Fitting an antibody to a polymorphic toxin type 50 domain

How can an antibody match a surface where charged, polar and hydrophobic side chains lie close together? Covering a hydrophobic group is usually favorable, but covering a polar one strips away water that something must replace. That is the problem posed by this site on a polymorphic toxin type 50 domain-containing protein from Gammaproteobacteria. All structures and binding effects here are computed by a prediction model, not measured in a laboratory.

Target sequence: MSQRQNRHTAGTQQLEERGSVGFVNSVSDAQKVLDAYHSGQVKIPGKNGQDFPVVKFEGVTGTNVNLGVGITDQPTNVFVIKGTKKPSIFPTNPN

Starting antibody Fv: VH: QVQLQESGPGLVKPSQTLSLTCSFSGFSLVAPGTAVGWIRQPSGKGLEWLAHIDYEGDTVYNPSLKSRLTISKDTSKNQVSLKITSVTAADTAVYFCAHLNQLNTILEYWGQGTLVTVSS VL: DIQMTQSTSSLSASVGDRVTITCRASQSISSKLNWYQQKPGKAVKLLIYYADILVSGVPSRFSGSGSGTDYTLTISSLQQEDFATYFCQQAYSKFLTFGQGTKLEIK

The two are predicted to dock like this:
Amino acid sequence: MSQRQNRHTAGTQQLEERGSVGFVNSVSDAQKVLDAYHSGQVKIPGKNGQDFPVVKFEGVTGTNVNLGVGITDQPTNVFVIKGTKKPSIFPTNPN
Amino acid sequence: QVQLQESGPGLVKPSQTLSLTCSFSGFSLVAPGTAVGWIRQPSGKGLEWLAHIDYEGDTVYNPSLKSRLTISKDTSKNQVSLKITSVTAADTAVYFCAHLNQLNTILEYWGQGTLVTVSS
Amino acid sequence: DIQMTQSTSSLSASVGDRVTITCRASQSISSKLNWYQQKPGKAVKLLIYYADILVSGVPSRFSGSGSGTDYTLTISSLQQEDFATYFCQQAYSKFLTFGQGTKLEIK
Repeated sequence: MSQRQNRHTAGTQQLEERGSVGFVNSVSDAQKVLDAYHSGQVKIPGKNGQDFPVVKFEGVTGTNVNLGVGITDQPTNVFVIKGTKKPSIFPTNPN
Repeated sequence: QVQLQESGPGLVKPSQTLSLTCSFSGFSLVAPGTAVGWIRQPSGKGLEWLAHIDYEGDTVYNPSLKSRLTISKDTSKNQVSLKITSVTAADTAVYFCAHLNQLNTILEYWGQGTLVTVSS
Repeated sequence: DIQMTQSTSSLSASVGDRVTITCRASQSISSKLNWYQQKPGKAVKLLIYYADILVSGVPSRFSGSGSGTDYTLTISSLQQEDFATYFCQQAYSKFLTFGQGTKLEIK
């Protein structure tokens, strides 16, 4: 789990200071997404346009925030994984 | 409230290095999923994406120009810079910087652009 | 690389007209397509992302559709402020590419 995951986790100083980003409720929830991805519990993961893996995992609900398109508080179980050795988990658009 | 503004030299001589700076406000490049990119538009022509750099410092370059491009950031100043080496008249264009959302590859906010003319 | 083609470079229309602008990708891009509006002297504005999702605050007369390689932007009843240049952009590859643009002019 990346130390940068604090930027995507509710209640951390880094997340609160930025204020406008998607988050999961805990580092534990982010780890559940990673474990499901690495164990193959998700069927054929997708990729986003930046070649980051995209997974749907119903075991975790995160909150997507994207103020540039008017999304403030969107529940989602779709996640982008950035990085391979120290990955970070981003909630993203559920579609 | 999100604003980006490009600054550049206006006029550059052939073979020199073009340096551009994007100053922005209303977001921080430490915000997760955030990147800043550069796009140019020659007069009366279409848009050409050049490069982007993300909140972690990871970079992506247009492959046709990669050997001539360097993108960098100064997160504490909310600035992103682009250098283009060995310029020619073909590099004359309006240069835009824009906020890129990495999750969906959207250029959500753009600056108004700055004209750079390469002339001997 | 993924080439984006807007076959119509200029289109003349009147206020109240229904206008359709087309965009074709050189390969399937799985609806990962964005539409932008450009006016002289103003910042480029995002209208639609993921082929058909309207950005909050963009007038509902704008809509997008398409899949695979073929995409359209539709303005259902053209307004004076809609005269601009419109670009598509594929979001399928990290190497971004744009259509050449379609300039919408008042007739």

H: marks the heavy chain and L: the light, while target residues have no prefix. Numbering is sequential along each chain. Each round mutates the working design, the best so far, and is compared with it.

Q: H:A31, in CDR-H1, only grazes R18. What does H:A31V do?

A: Predicted binding is about the same, so alanine stays. Valine rests against R18, while H:E56 stops packing against K82. The added contact seems to bring little net benefit.

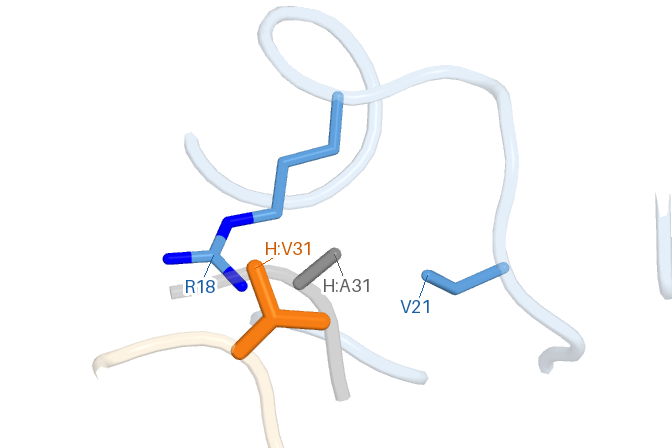
H:A31V beside R18 and V21, with the old side chain gray, the new one orange and target residues blue. Here and below, any dashes link polar atoms that lie close in one sampled model; the discussion ignores those that don't recur across predictions.

Q: H:G33, in the same loop, makes slight contact with F90. How does H:G33M fare?

A: The variant is predicted to bind far more tightly and becomes the working design. Methionine lies against F52 and F90, probably covering aromatic surface that glycine leaves bare. L:Y50 also meets N93, though packing is lost between H:P32 and R7, H:Y55 and K82, and H:L103 and F90.

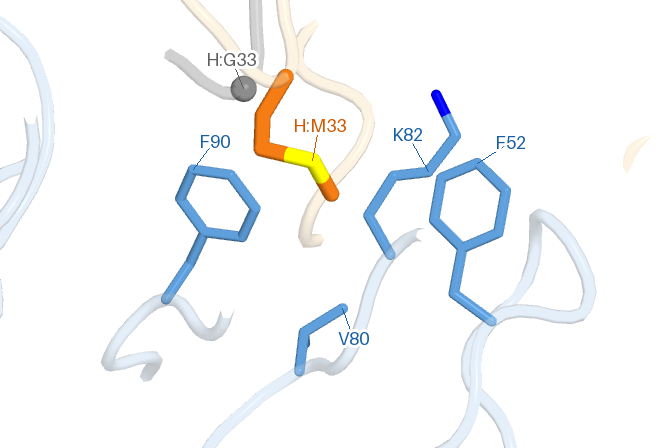
H:G33M with F52, V80, K82 and F90.

Q: L:I53, in CDR-L2, brushes N93. What follows from L:I53K?

A: This design is predicted to bind more tightly, and the mutation is kept. Lysine has no lasting target contact, and L:Y50 leaves N93, so the contacts do not explain the gain.

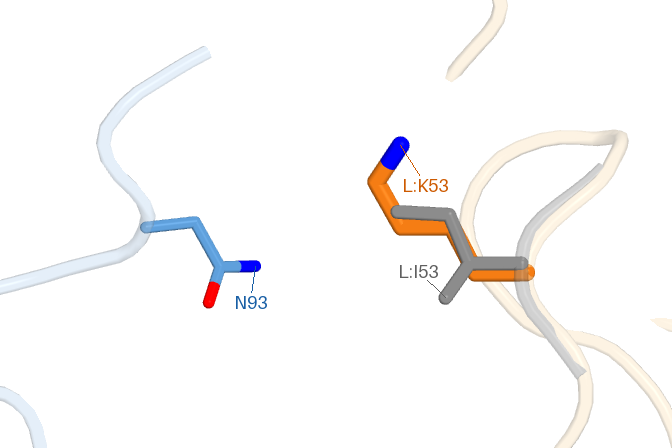
L:I53K near N93.

Q: H:P32 sits against H8, R18 and F90, while H:T105, in CDR-H3, hydrogen-bonds to Q50. What happens with H:P32E and H:T105S together?

A: The double mutant is predicted to bind more weakly and is set aside. Glutamate packs against R4, H8 and F90, with a salt bridge to R4 and a hydrogen bond to H8. Serine keeps the bond to Q50, but H:N101 loses its bond to N66. Giving up proline's rigidity may outweigh the new charge pairing, though neither mutation is tested alone.

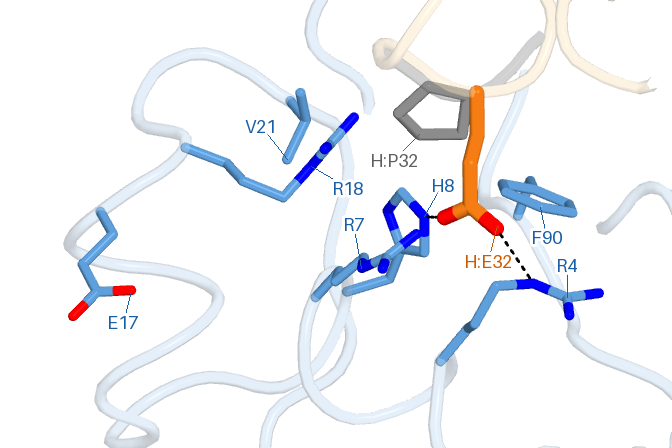
H:P32E with nearby residues including R4, H8, R18 and F90.

Q: H:N104, in CDR-H3, just reaches N66. Does the negative charge of H:N104D matter?

A: Modelled binding hardly moves, and asparagine is retained. Aspartate only skims N66, T92 and N93, none of which offers a positive charge, and the H:N101 bond to N66 is lost.

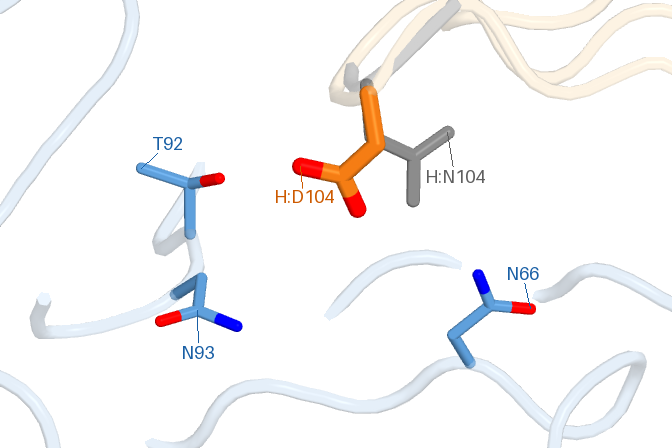
H:N104D with N66, T92 and N93.

Q: H:M33 now nestles among V21, F52, K82 and F90. What is the effect of H:M33L?

A: With leucine the antibody is predicted to bind more weakly, so methionine remains. Leucine contacts F52, K82 and F90 but misses V21. Hydrophobicity alone seems insufficient here, and methionine's longer, unbranched chain probably fits better.

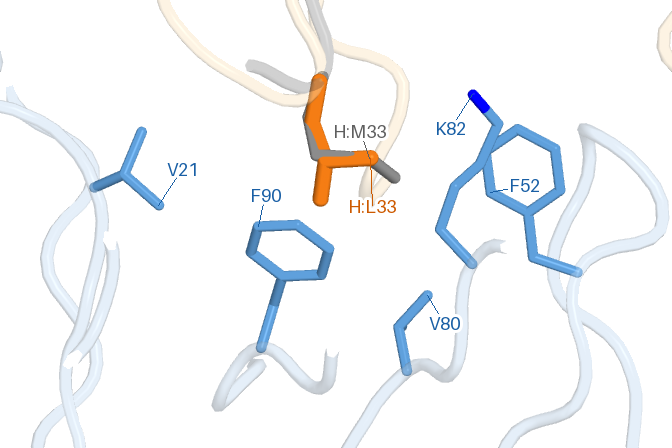
H:M33L among V21, F52, V80, K82 and F90.

Q: This round returns to H:P32, which contacts H8, R18 and F90. How does H:P32L compare?

A: It is predicted to bind far more weakly and is dropped. Leucine touches V21 and F90 but gives up H8 and R18. Proline's compact ring may shape CDR-H1 for this surface, which would also fit the round that included glutamate.

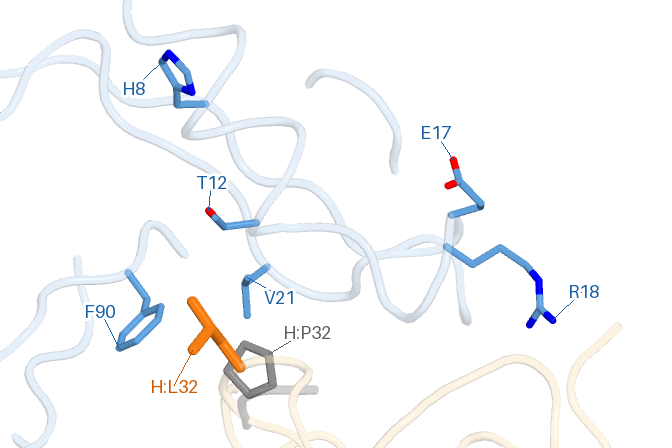
H:P32L with nearby residues including H8, R18, V21 and F90.

Q: L:K94, in CDR-L3, shares a backbone hydrogen bond with G49, lies along Q50 and forms a salt bridge with D51. What comes of L:K94Y?

A: The tyrosine variant is predicted to bind far more weakly, and lysine stays. The model cannot place the variant reliably, so its contacts are unknown. Losing the positive partner for D51 is a plausible cause, as is the ring's bulk.

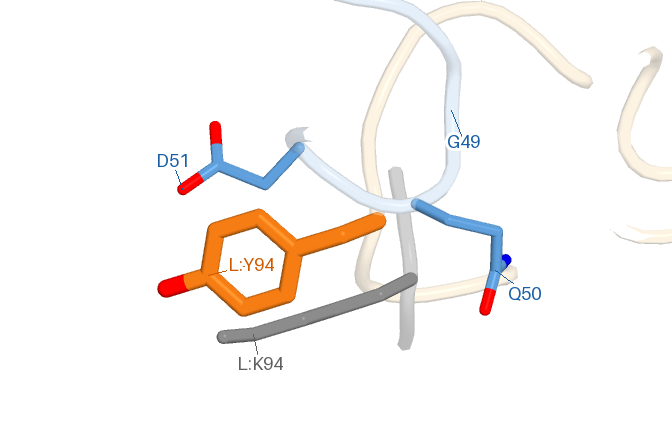
L:K94Y with G49, Q50 and D51.

Q: H:E108, in CDR-H3, hydrogen-bonds to N66 and rests on G68. L:S56, in CDR-L2, bonds backbone to backbone with V69. What do H:E108P and L:S56A do together?

A: The result is predicted to bind more tightly, and both mutations enter the working design. Proline keeps the G68 contact and alanine the V69 bond. Position H:108 and H:N101 no longer bond to N66, but H:N104 now bonds to N66 and N93. Proline may settle CDR-H3 into a useful shape, although the credit belongs to the pair.

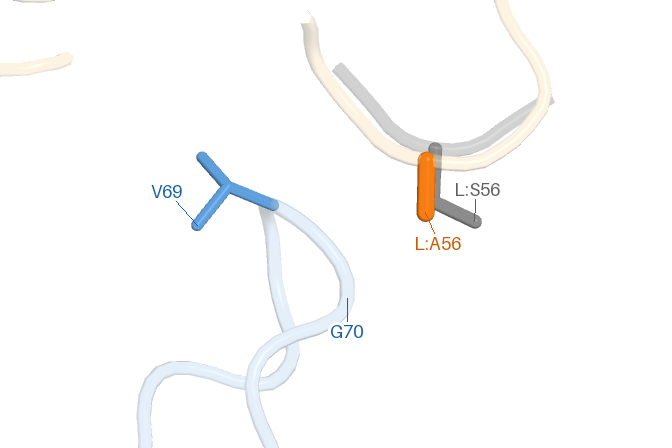
L:S56A beside V69 and G70.

Q: H:E56, in CDR-H2, forms salt bridges with R4 and K82, and H:T105 hydrogen-bonds to Q50. How does H:E56Y with H:T105H fare?

A: This combination is predicted to bind far more weakly and is discarded. No dependable bound structure emerges. Lost charge pairing, crowding near Q50 or both could be responsible.

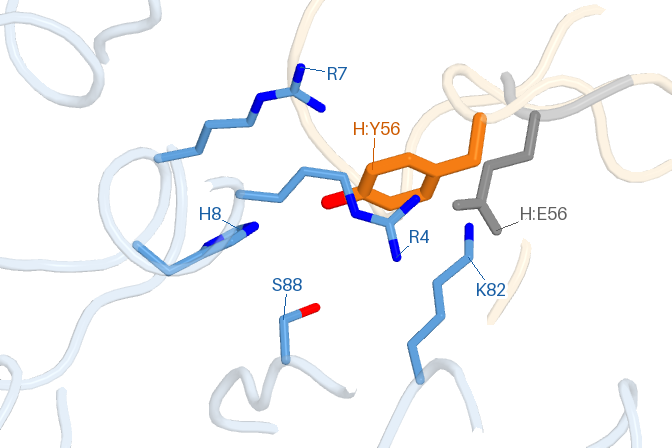
H:E56Y with R4, R7, H8, K82 and S88.

Q: Neighboring H:Y55 lightly touches K82 and F90. What does H:Y55D change?

A: Predicted binding stays about level, so tyrosine is kept. Aspartate forms salt bridges with R4 and K82, and H:Q102 gains a hydrogen bond to K82. However, H:E56 and H:D58 lose their salt bridges to that lysine, with H:E56 packing against it instead. The new acid appears to compete for a partner that is already engaged.

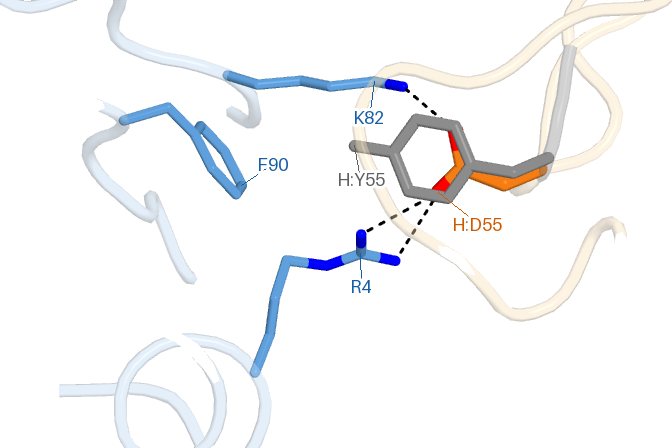
H:Y55D with R4, K82 and F90.

Q: H:V60, in CDR-H2, has no consistent target contact, and L:Y92, in CDR-L3, grazes G49. What about H:V60Y with L:Y92H?

A: Little change in binding is expected, and neither is adopted. Tyrosine brushes Q50 and F52, and histidine brushes N48 and G49. Elsewhere H:E56 packs against K82 and H:Q102 bonds to Q50, while L:K94 loses its Q50 packing. These shifts may roughly cancel.

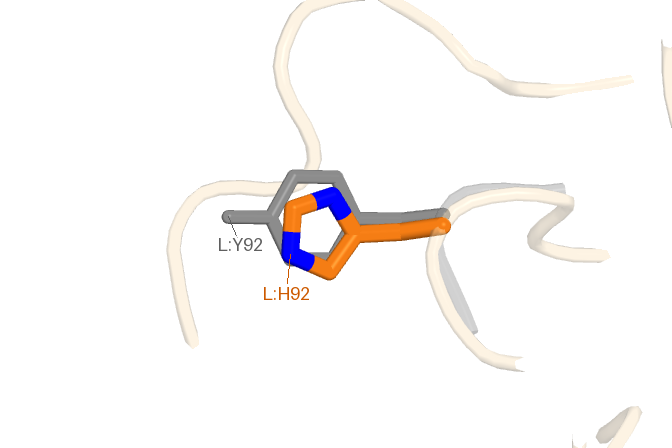
L:Y92H, with no target residue close enough to draw.

Q: L:V55, in CDR-L2, sits against V69. What results from L:V55W?

A: The antibody is predicted to bind far more weakly, so valine remains. Tryptophan covers G68 and V69, H:P32 gains contact with R18, and H:T105 packs against G49 and bonds to its backbone. Yet H:M33 loses V21 and K82, and H:L103 loses its backbone bond to N48. The large ring probably shifts the whole antibody, spoiling the fit at distant positions.

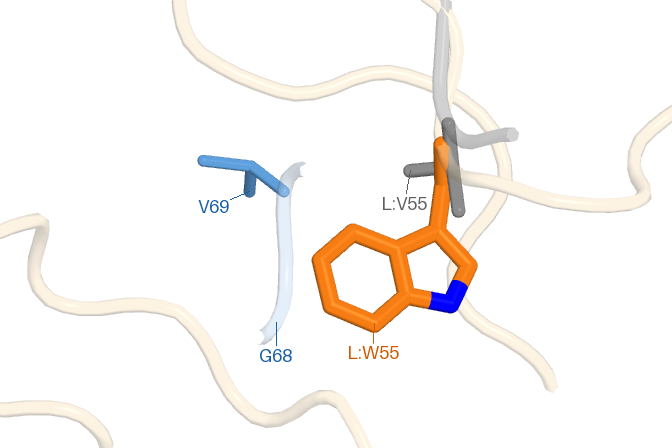
L:V55W with G68 and V69, the old binder overlaid on the new pose.

Q: L:Y92 still makes only glancing contact with G49. Does removing its hydroxyl through L:Y92F matter?

A: Computed binding is essentially unchanged, and the working design stands. Phenylalanine grazes G49 just as tyrosine does, though H:M33 loses contact with V21. The hydroxyl seems to contribute little.

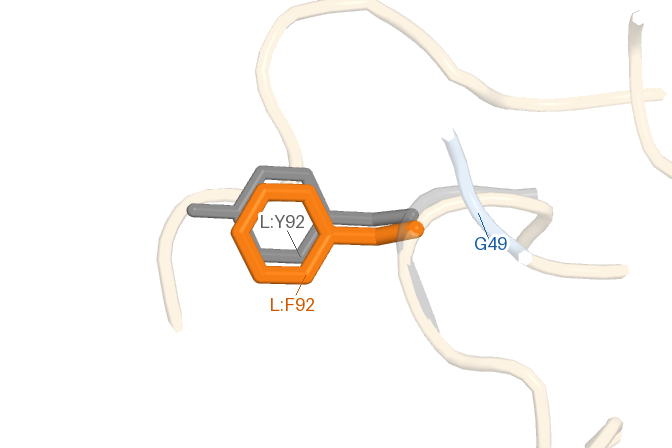
L:Y92F near G49.

Q: Adjacent L:A91 also skims G49. How does L:A91Q turn out?

A: This variant is predicted to bind more weakly and is not kept. Glutamine still only skims G49, while H:N104 loses its bonds to N66 and N93 and H:N101 regains N66. The longer side chain may disturb CDR-H3 indirectly.

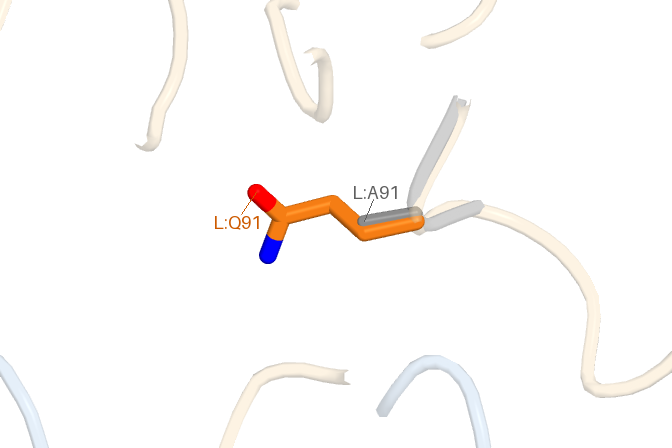
L:A91Q, with no target residue within drawing range.

Q: The framework residue L:Y49 leans on V69. What does L:Y49N do?

A: With asparagine the design is predicted to bind more weakly, so tyrosine stays. The small amide scarcely reaches V69, and losing aromatic cover for that valine is the likely cost. H:M33 also loses K82 and H:N104 its bond to N93, while bonds form from the H:V30 backbone to R18 and from H:N101 to N66.

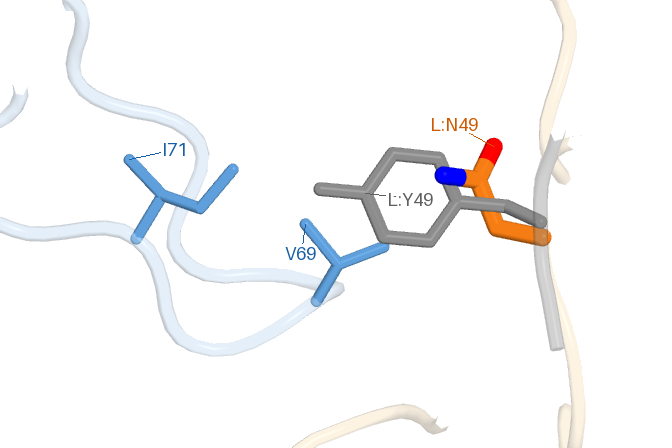
L:Y49N with V69 and I71.

Q: In CDR-H3, H:Q102 bonds through its backbone to N48 and lies against Q50 and F52, while H:T105 bonds to Q50. What follows from H:Q102H with H:T105Y?

A: The double mutant is predicted to bind far more weakly and is left behind. Its placement is too uncertain to read contacts from. Two rings may crowd the space around Q50, but their separate effects are unknown.

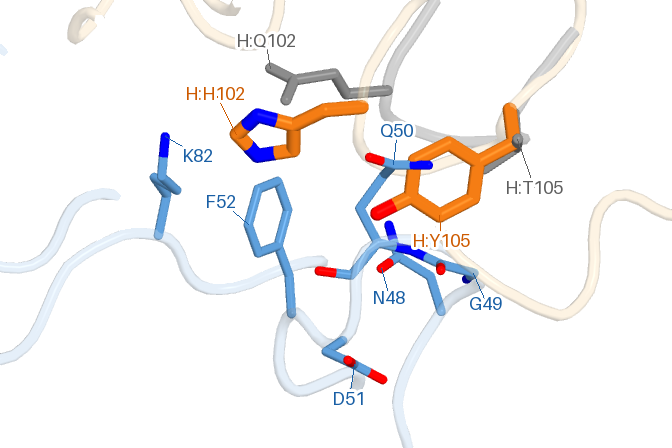
H:Q102H and H:T105Y with N48, G49, Q50, D51, F52 and K82, the variant overlaid on the earlier design's pose.

The best design overall carries H:G33M, H:E108P, L:I53K and L:S56A. It is predicted to bind far more tightly than the start, with a confidently modelled interface.

Final sequence: VH: QVQLQESGPGLVKPSQTLSLTCSFSGFSLVAPMTAVGWIRQPSGKGLEWLAHIDYEGDTVYNPSLKSRLTISKDTSKNQVSLKITSVTAADTAVYFCAHLNQLNTILPYWGQGTLVTVSS VL: DIQMTQSTSSLSASVGDRVTITCRASQSISSKLNWYQQKPGKAVKLLIYYADKLVAGVPSRFSGSGSGTDYTLTISSLQQEDFATYFCQQAYSKFLTFGQGTKLEIK

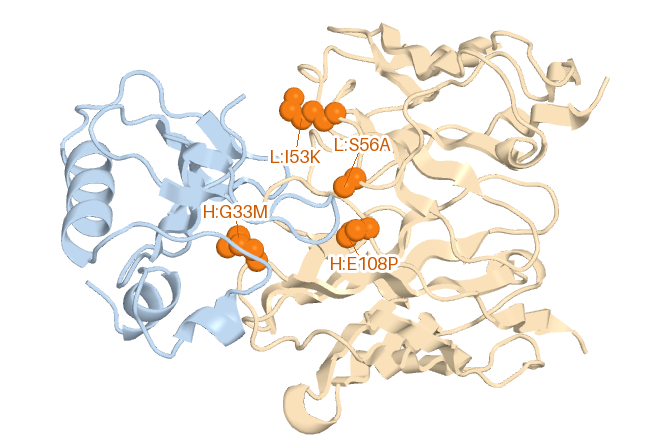
The final complex, with the target pale blue, the binder pale orange and side chains that differ from the start as orange spheres.

The predictions favor closely fitted hydrophobic contact around V21, F52 and F90, with flexible methionine at H:33 and compact proline at H:32. At the G68 and V69 loop they favor aromatic L:Y49 and small L:V55, together with the H:P108 and L:A56 pair. H:Y109 also contacts that loop but is untested. Lysine is preferred to isoleucine at L:53, for no evident structural reason.

The favored polar arrangement puts acids at H:54, H:56 and H:58 opposite K82, with H:E56 also reaching R4, and positive L:K94 opposite D51. The backbones of H:Q102 and H:L103 bond to N48, H:H52 and H:T105 to Q50, and H:N104 to N66 and N93.

The predictions argue against leucine at H:32 or H:33, a small amide at L:49, extra bulk at L:55 or L:91, tyrosine at L:94, and the tested pairs that put a ring at H:105. Another acid near K82 or more glancing contacts at the rim bring no predicted gain, so any new contact should be weighed against those it displaces.